# Shaping a nanobody against excinuclease ABC subunit C

A tryptophan in a loop stands out from an otherwise helical site on excinuclease ABC subunit C, a DNA repair protein, here from Cytophagales. The sequence used may represent a single domain.

Target: MPYSVYILFSPSLKKFYKGHTSDIEKRMQYHNGGHEDFTRKGIPWTLCWHTTKATKGEAMKLEMKLKNLTNKRLIDLMLKYHEDLTTEGQEIISGLMTSWPA

Starting nanobody: EVQLVESGGGLVQAGGSLGLSCSASGLTFGNSLMGWYRQAPGKQREFVARILGGGFTKYADTVKGRFTISRDNAKNTVYLQMNSLKPEDTAVYYCSSISISSPEYWGQGTLVTVSS

Predicted structure:
Amino acid sequence: MPYSVYILFSPSLKKFYKGHTSDIEKRMQYHNGGHEDFTRKGIPWTLCWHTTKATKGEAMKLEMKLKNLTNKRLIDLMLKYHEDLTTEGQEIISGLMTSWPA
Amino acid sequence: EVQLVESGGGLVQAGGSLGLSCSASGLTFGNSLMGWYRQAPGKQREFVARILGGGFTKYADTVKGRFTISRDNAKNTVYLQMNSLKPEDTAVYYCSSISISSPEYWGQGTLVTVSS
């Protein structure tokens, strides 16, 4: 059973959130339903980027890597693997790149 | 050293078409947000179009449906195809490159003159 590794963005907080799940659609509903204390303040969260891994171990390894990246390096990773960007993710990243504080 | 070199500018009659290109060097092209801006005499530089490495595009309202931005990542080149040109499109057109980790870079500009 494949696992999704994902990156969300909150426009209000201007923050990314990284996770893994066996069901990305349910996980998005969980976050945007306010059921996770850590993400509740940033609702609504937009799915920016996601990929699949064959095993939970591979997914957890990638998630840990994403959590250790600075925001700038995370954006560079998403641009490198642009096939995994959602349409909404591309729009968000394009906007951030043109308005990023110096 | 980052270099952006525009070409393809010239004189064209209203209603005509013109293709611009911009060759980029000294940067990680695939991760760069490439764009076109223009500056008409006596006016501020304004956004025209931009494109991500994966092909997502955005256009200024004044050029939507007439201009098309594209890129060839293998050639490190970004293009602006301009159709249905109007005299108000007369401007110096600048190529730009933005990455998240470095300042914005600009080309020298190429003049486009659209005559009545």

All structures and effects described here are computed predictions, not measurements. Numbering runs sequentially along each chain and follows no antibody scheme. Mutations are always in the binder, and each variant is built on and compared with the running best, initially the starting nanobody.

## L52Y+F56N

In CDR2, Leu52 rests against target Leu79 and Gln90, and Phe56 against target Gln90 and Glu91. With L52Y+F56N in place, the binder is predicted to fall far short of the running best. No reliable complex emerges. Crowding at 52 or lost aromatic surface at 56 could be responsible, and neither mutation is kept.

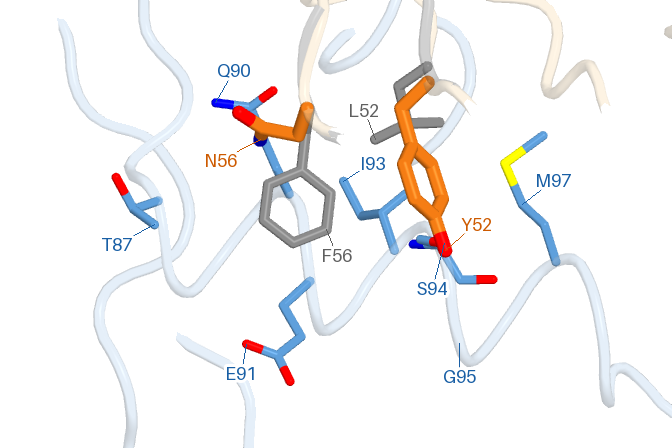
L52Y+F56N overlaid on the earlier pose near target Gln90 and Glu91, with old side chains gray, new ones orange and target residues blue. These views use one predicted model apiece and draw its polar contacts as dashes; the text follows the consensus of the predictions, so the two can differ.

## G53V+I100V

Gly53 in CDR2 grazes target His82, while Ile100 in CDR3 sits among target Lys72, Ile75, Met97 and Trp100. For this binder, G53V+I100V helps predicted binding, and the pair is carried forward.

Val53 lies against target Leu79 and His82, and the shorter Val100 retains target Lys72 and Ile75. The backbone of binder Gly55 gains a hydrogen bond to target Gln90, while binder Asn31 leaves Leu79. Added nonpolar surface at 53 may explain the gain, although neither mutation is tested alone.

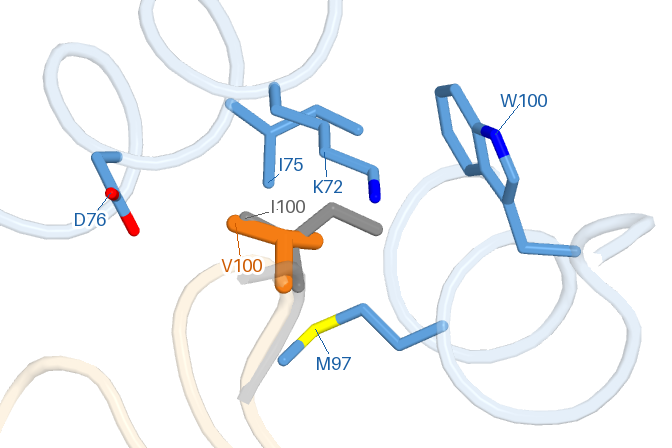
I100V beside target Lys72, Ile75, Met97 and Trp100.

## N31T

Asn31 in CDR1 hydrogen-bonds to target Asp76. The N31T change seems to do little to modelled binding and is not kept. Thr31 exchanges that bond for contact with target Leu79, and binder Val100 reaches target Met97. The gains and the loss plausibly cancel.

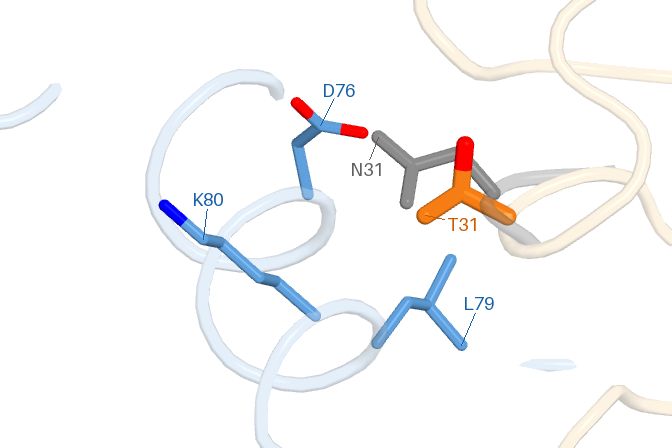
N31T beside target Asp76, Leu79 and Lys80.

## N31V

The same Asn31, bonded to target Asp76, now becomes nonpolar. With N31V in place, the binder is expected to roughly match the running best, so asparagine stays. Like threonine, valine meets target Leu79, suggesting that a small packing contact is worth about as much as the hydrogen bond.

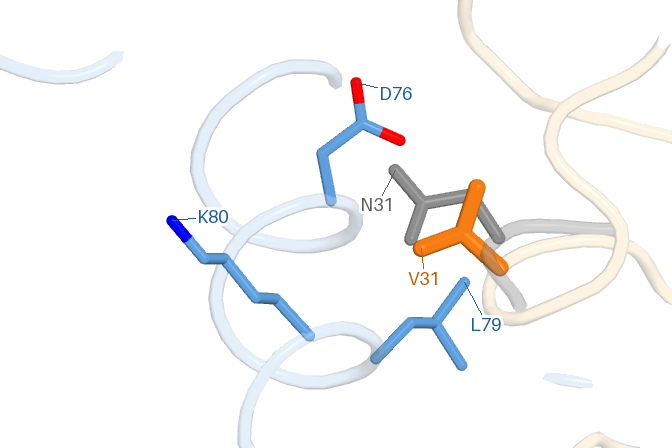
N31V beside target Asp76, Leu79 and Lys80.

## F56K

Phe56 in CDR2 covers target Gln90, Glu91 and Ser94, and its backbone hydrogen-bonds to Gln90. For this binder, F56K severely hinders predicted binding and is dropped. The nanobody's placement becomes uncertain. Lysine could in principle pair with Glu91, but a flexible chain probably replaces a broad ring poorly.

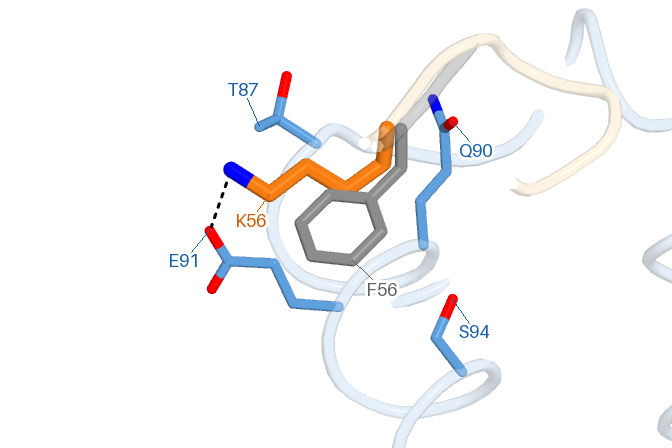
F56K beside target Gln90, Glu91 and Ser94.

## L33W+G54S+V100W

Leu33 in CDR1 contacts target Ser94 and Met97, Gly54 in CDR2 brushes target His82 and Gln90, and Val100 in CDR3 meets target Lys72 and Ile75. The combined change seems to hurt greatly in the prediction and is discarded. There is no dependable structure to inspect. Either tryptophan may overfill a space suited to a smaller side chain, but the three effects cannot be separated.

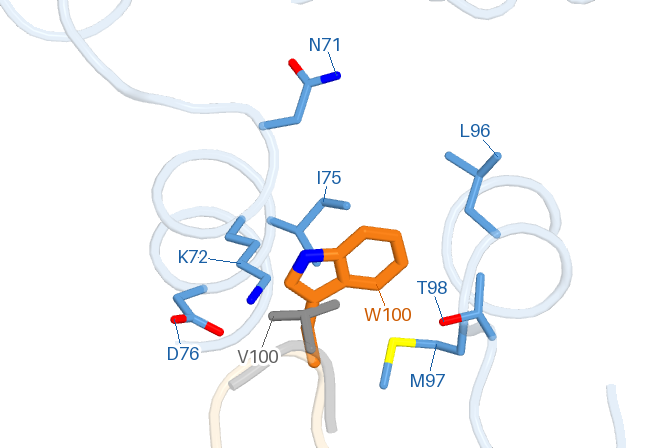
V100W beside target Lys72, Ile75 and Met97.

## G30R+L33I

Within CDR1, Gly30 has no persistent partner, while Leu33 touches target Ser94 and Met97. With G30R+L33I in place, the binder is predicted to underperform the running best by a wide margin, so both are dropped. No clear binding mode remains. Isoleucine branches closer to the backbone and may fit poorly, or arginine may be unwelcome near the target's lysines.

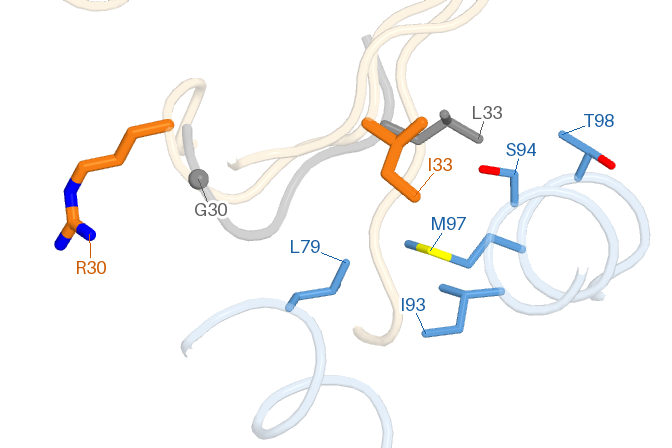
G30R+L33I, with target Leu79, Ser94 and Met97.

## N31L+G54S+S101R

Asn31 in CDR1 hydrogen-bonds to target Asp76, which Ser101 in CDR3 only skims. Gly54 in CDR2 lightly touches target His82 and Gln90. For this binder, N31L+G54S+S101R helps computed binding, and all three join the running best.

Leu31 lies across target Asp76 and Leu79. Ser54 contacts target His82 and hydrogen-bonds to Gln90, which loses its bonds to the backbone of binder Gly55 and Phe56. Arg101 forms a salt bridge with target Asp76 and leans on Lys72, though it approaches the like charge of target Arg73. The binder's Val100 backbone also gains a hydrogen bond to Lys72. All three loops may contribute, in shares this variant cannot reveal.

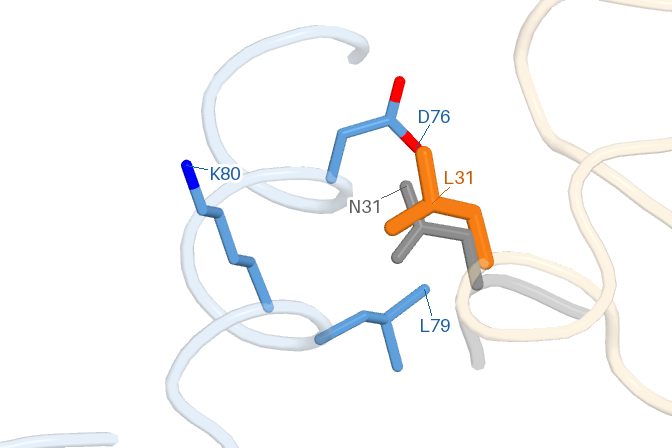
N31L beside target Asp76, Leu79 and Lys80.

## S54Y+R101Y

Tyrosines replace Ser54, which engages target His82 and Gln90, and Arg101, the salt-bridge partner of target Asp76. The change seems to hurt modelled binding and is not retained.

Tyr54 keeps a hydrogen bond to Gln90 and spreads over target Leu79, His82 and Leu85. Tyr101 hydrogen-bonds to Asp76. Binder Ser32 gains contact with target Met97, as do binder Arg50 and Leu52 with target Ser94. However, binder Leu31 loses its packing and Leu52 leaves Gln90. The new contacts apparently fail to repay the displaced ones and the lost salt bridge.

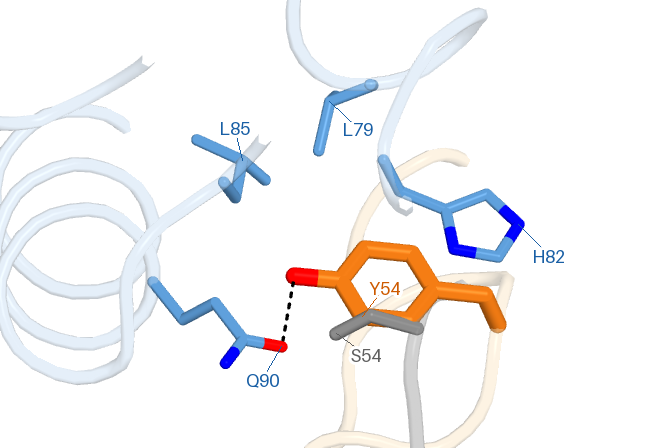
S54Y beside target Leu79, His82, Leu85 and Gln90.

## L31F+L52T

Leu31 in CDR1 and Leu52 in CDR2 share target Leu79, and also touch target Asp76 and Gln90 respectively. With L31F+L52T in place, the binder is expected to trail the running best badly, so both leucines stay. The complex cannot be placed with confidence. A bulkier residue at 31 or a shorter, more polar one at 52 could spoil the fit around Leu79.

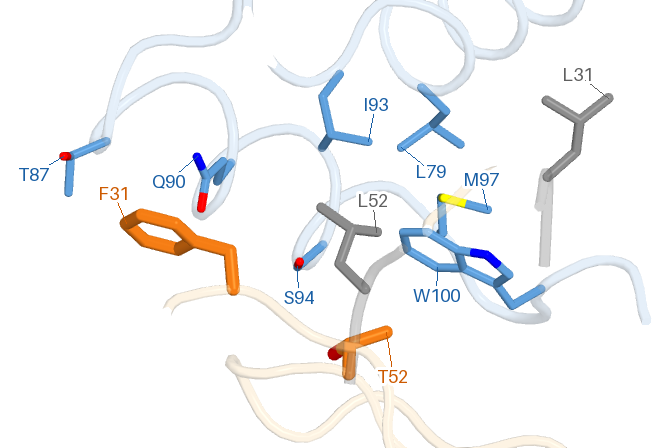
L31F+L52T, with target Leu79, Gln90 and Ser94.

## L33I+S54I+F56M

Binder Leu33 contacts target Ser94 and Met97, Ser54 bonds to target Gln90, and Phe56 covers target Gln90, Glu91 and Ser94. For this binder, the trio strongly hinders predicted binding and is discarded. No trustworthy arrangement is available to explain why. Altered branching, a missing hydroxyl and a lost ring are all candidates.

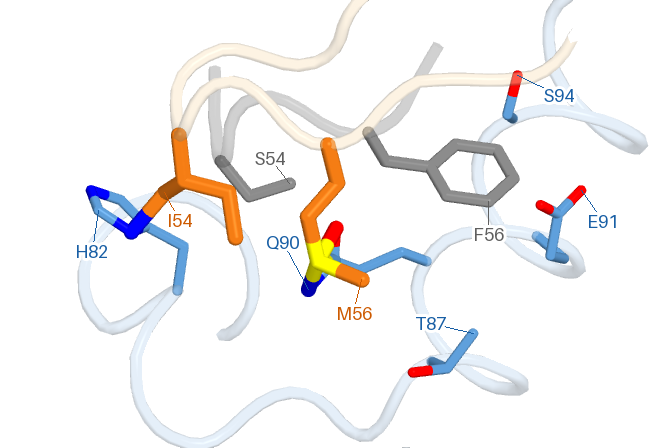
S54I+F56M beside target His82, Gln90 and Glu91.

## G30I

Gly30 in CDR1 now makes glancing contact with target Leu79. The G30I change seems to help predicted binding and is carried forward. Ile30 settles against target Lys80, and binder Val100 gains contact with target Trp100. Lysine has a hydrocarbon stem below its charged tip, which probably offers isoleucine a useful surface and extends the interface.

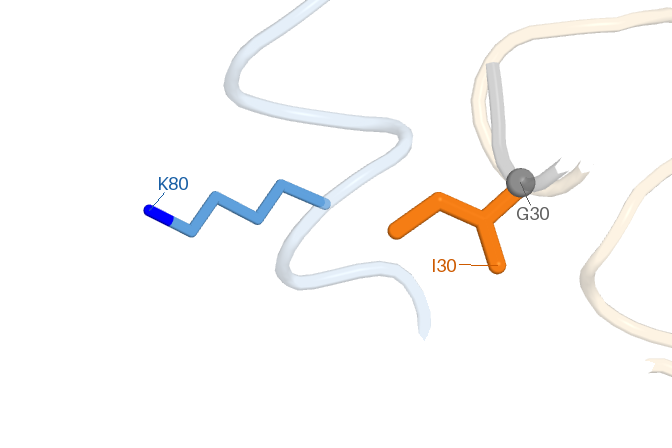
G30I beside target Lys80.

## I98S

Ile98 in CDR3 presses against target Met97. With I98S in place, the binder is predicted to bind far less well than the running best, and isoleucine stays. The variant has no well-defined position on the target. Small, polar serine likely cannot supply the hydrophobic cover that methionine favors.

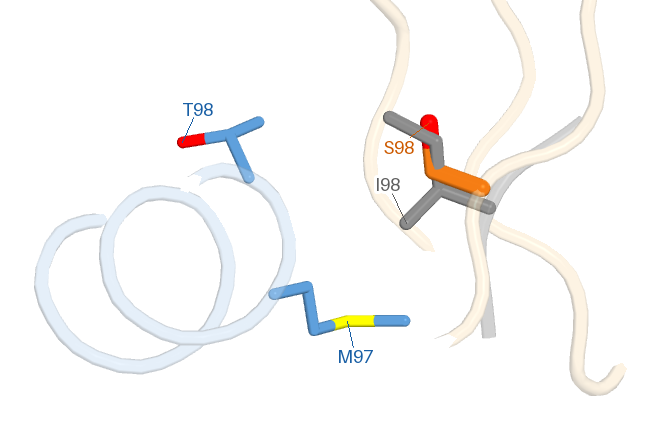
I98S overlaid on the earlier pose beside target Met97 and Thr98.

## F56R

Phe56 in CDR2 still lies over target Gln90, Glu91 and Ser94. For this binder, F56R greatly hinders computed binding and is dropped. Arg56 forms a salt bridge with Glu91, and binder Leu33 gains contact with Ser94, but the ring's packing is gone. Together with F56K, this suggests that covering the helix matters more than complementing its charge.

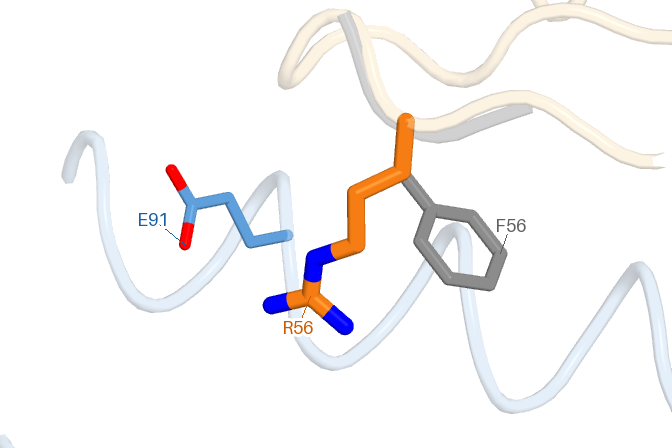
F56R beside target Glu91, with the earlier binder overlaid on the new pose.

## R50Y

Arg50 in CDR2 rests on target Thr98. The R50Y change seems to hurt modelled binding severely, so arginine remains. No convincing complex results. A rigid ring may not fit where arginine can bend, though the Thr98 contact alone does not explain so large an effect.

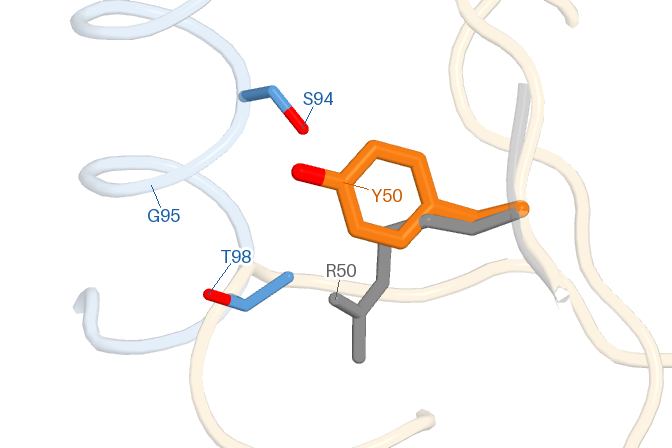
R50Y overlaid on the earlier pose beside target Ser94, Gly95 and Thr98.

## S54G

Ser54 in CDR2 touches target His82 and hydrogen-bonds to target Gln90. With S54G restoring the original residue, the binder is predicted to fall far below the running best, and serine is kept. The binding geometry becomes unreliable. This reversal isolates serine's value, which may come from its hydrogen bond or from a less flexible loop. Earlier designs tolerate glycine, so the dependence probably reflects the mutations made since.

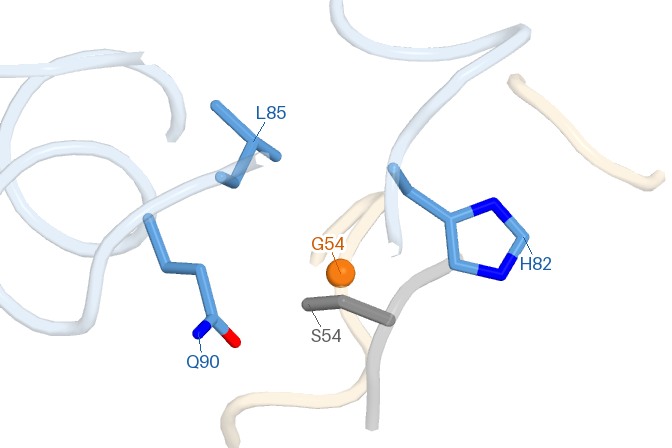
S54G overlaid on the earlier pose beside target His82, Leu85 and Gln90.

## L31T

Leu31 in CDR1 spans target Asp76 and Leu79. For this binder, L31T hinders predicted binding and is not adopted. Thr31 reaches only Leu79. Binder Arg101 now leans on Asp76 instead of target Lys72, and the Val100 backbone loses its bond to that lysine. Leucine's longer reach may help seat CDR3, consistent with the shorter threonine and valine bringing no gain earlier.

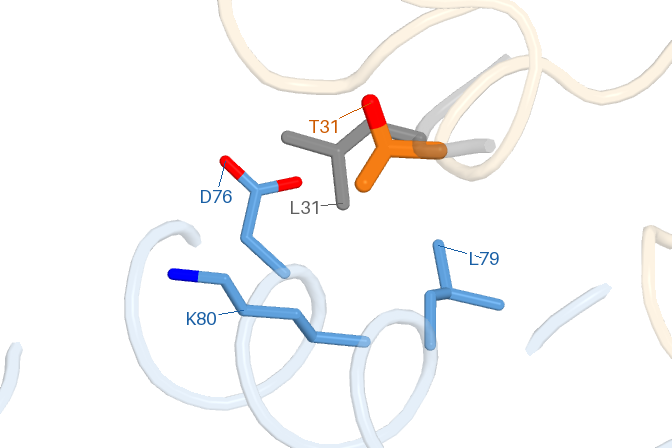
L31T beside target Asp76, Leu79 and Lys80.

## The resulting design

The overall best carries G30I+N31L+G53V+G54S+I100V+S101R. It is predicted to bind far better than the starting nanobody, with a confidently modelled interface.

Final nanobody: EVQLVESGGGLVQAGGSLGLSCSASGLTFILSLMGWYRQAPGKQREFVARILVSGFTKYADTVKGRFTISRDNAKNTVYLQMNSLKPEDTAVYYCSSISVRSPEYWGQGTLVTVSS

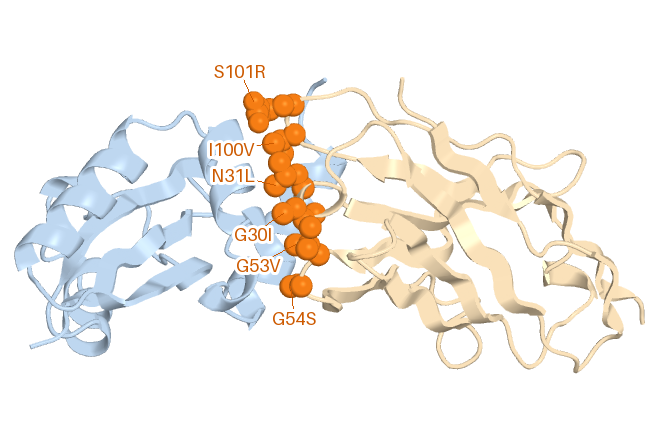
The final complex, with the target pale blue, the binder pale orange and side chains that differ from the start as orange spheres.

## What this target wants from a binder

The predictions favor medium-sized aliphatic side chains around the target's hydrophobic residues. Binder Leu31, Leu52 and Val53 surround target Leu79, while binder Leu33, Ile98 and Val100 gather on target Met97, with Val100 also reaching target Ile75 and Trp100. Binder Ile30 extends the packing to target Lys80. Single mutations support the choices at 30, 31 and 98, whereas the others rest on contacts and combined changes.

Along the target helix from Gln90 to Thr98, the predictions favor a binder with an aromatic ring at 56, a hydrogen-bonding serine at 54 and arginine at 50. Arginine at 101, paired with target Asp76, also appears useful, though it is never tested alone.

They disfavor positive charge in place of the ring at 56, glycine at 54 in the final setting, tyrosine at 50, and small polar residues at 31 or 98. With less certainty, they also argue against replacing the leucines at 33 and 52 or adding bulk at 54 and 100. A new salt bridge or a larger side chain is not expected to pay when it costs established packing.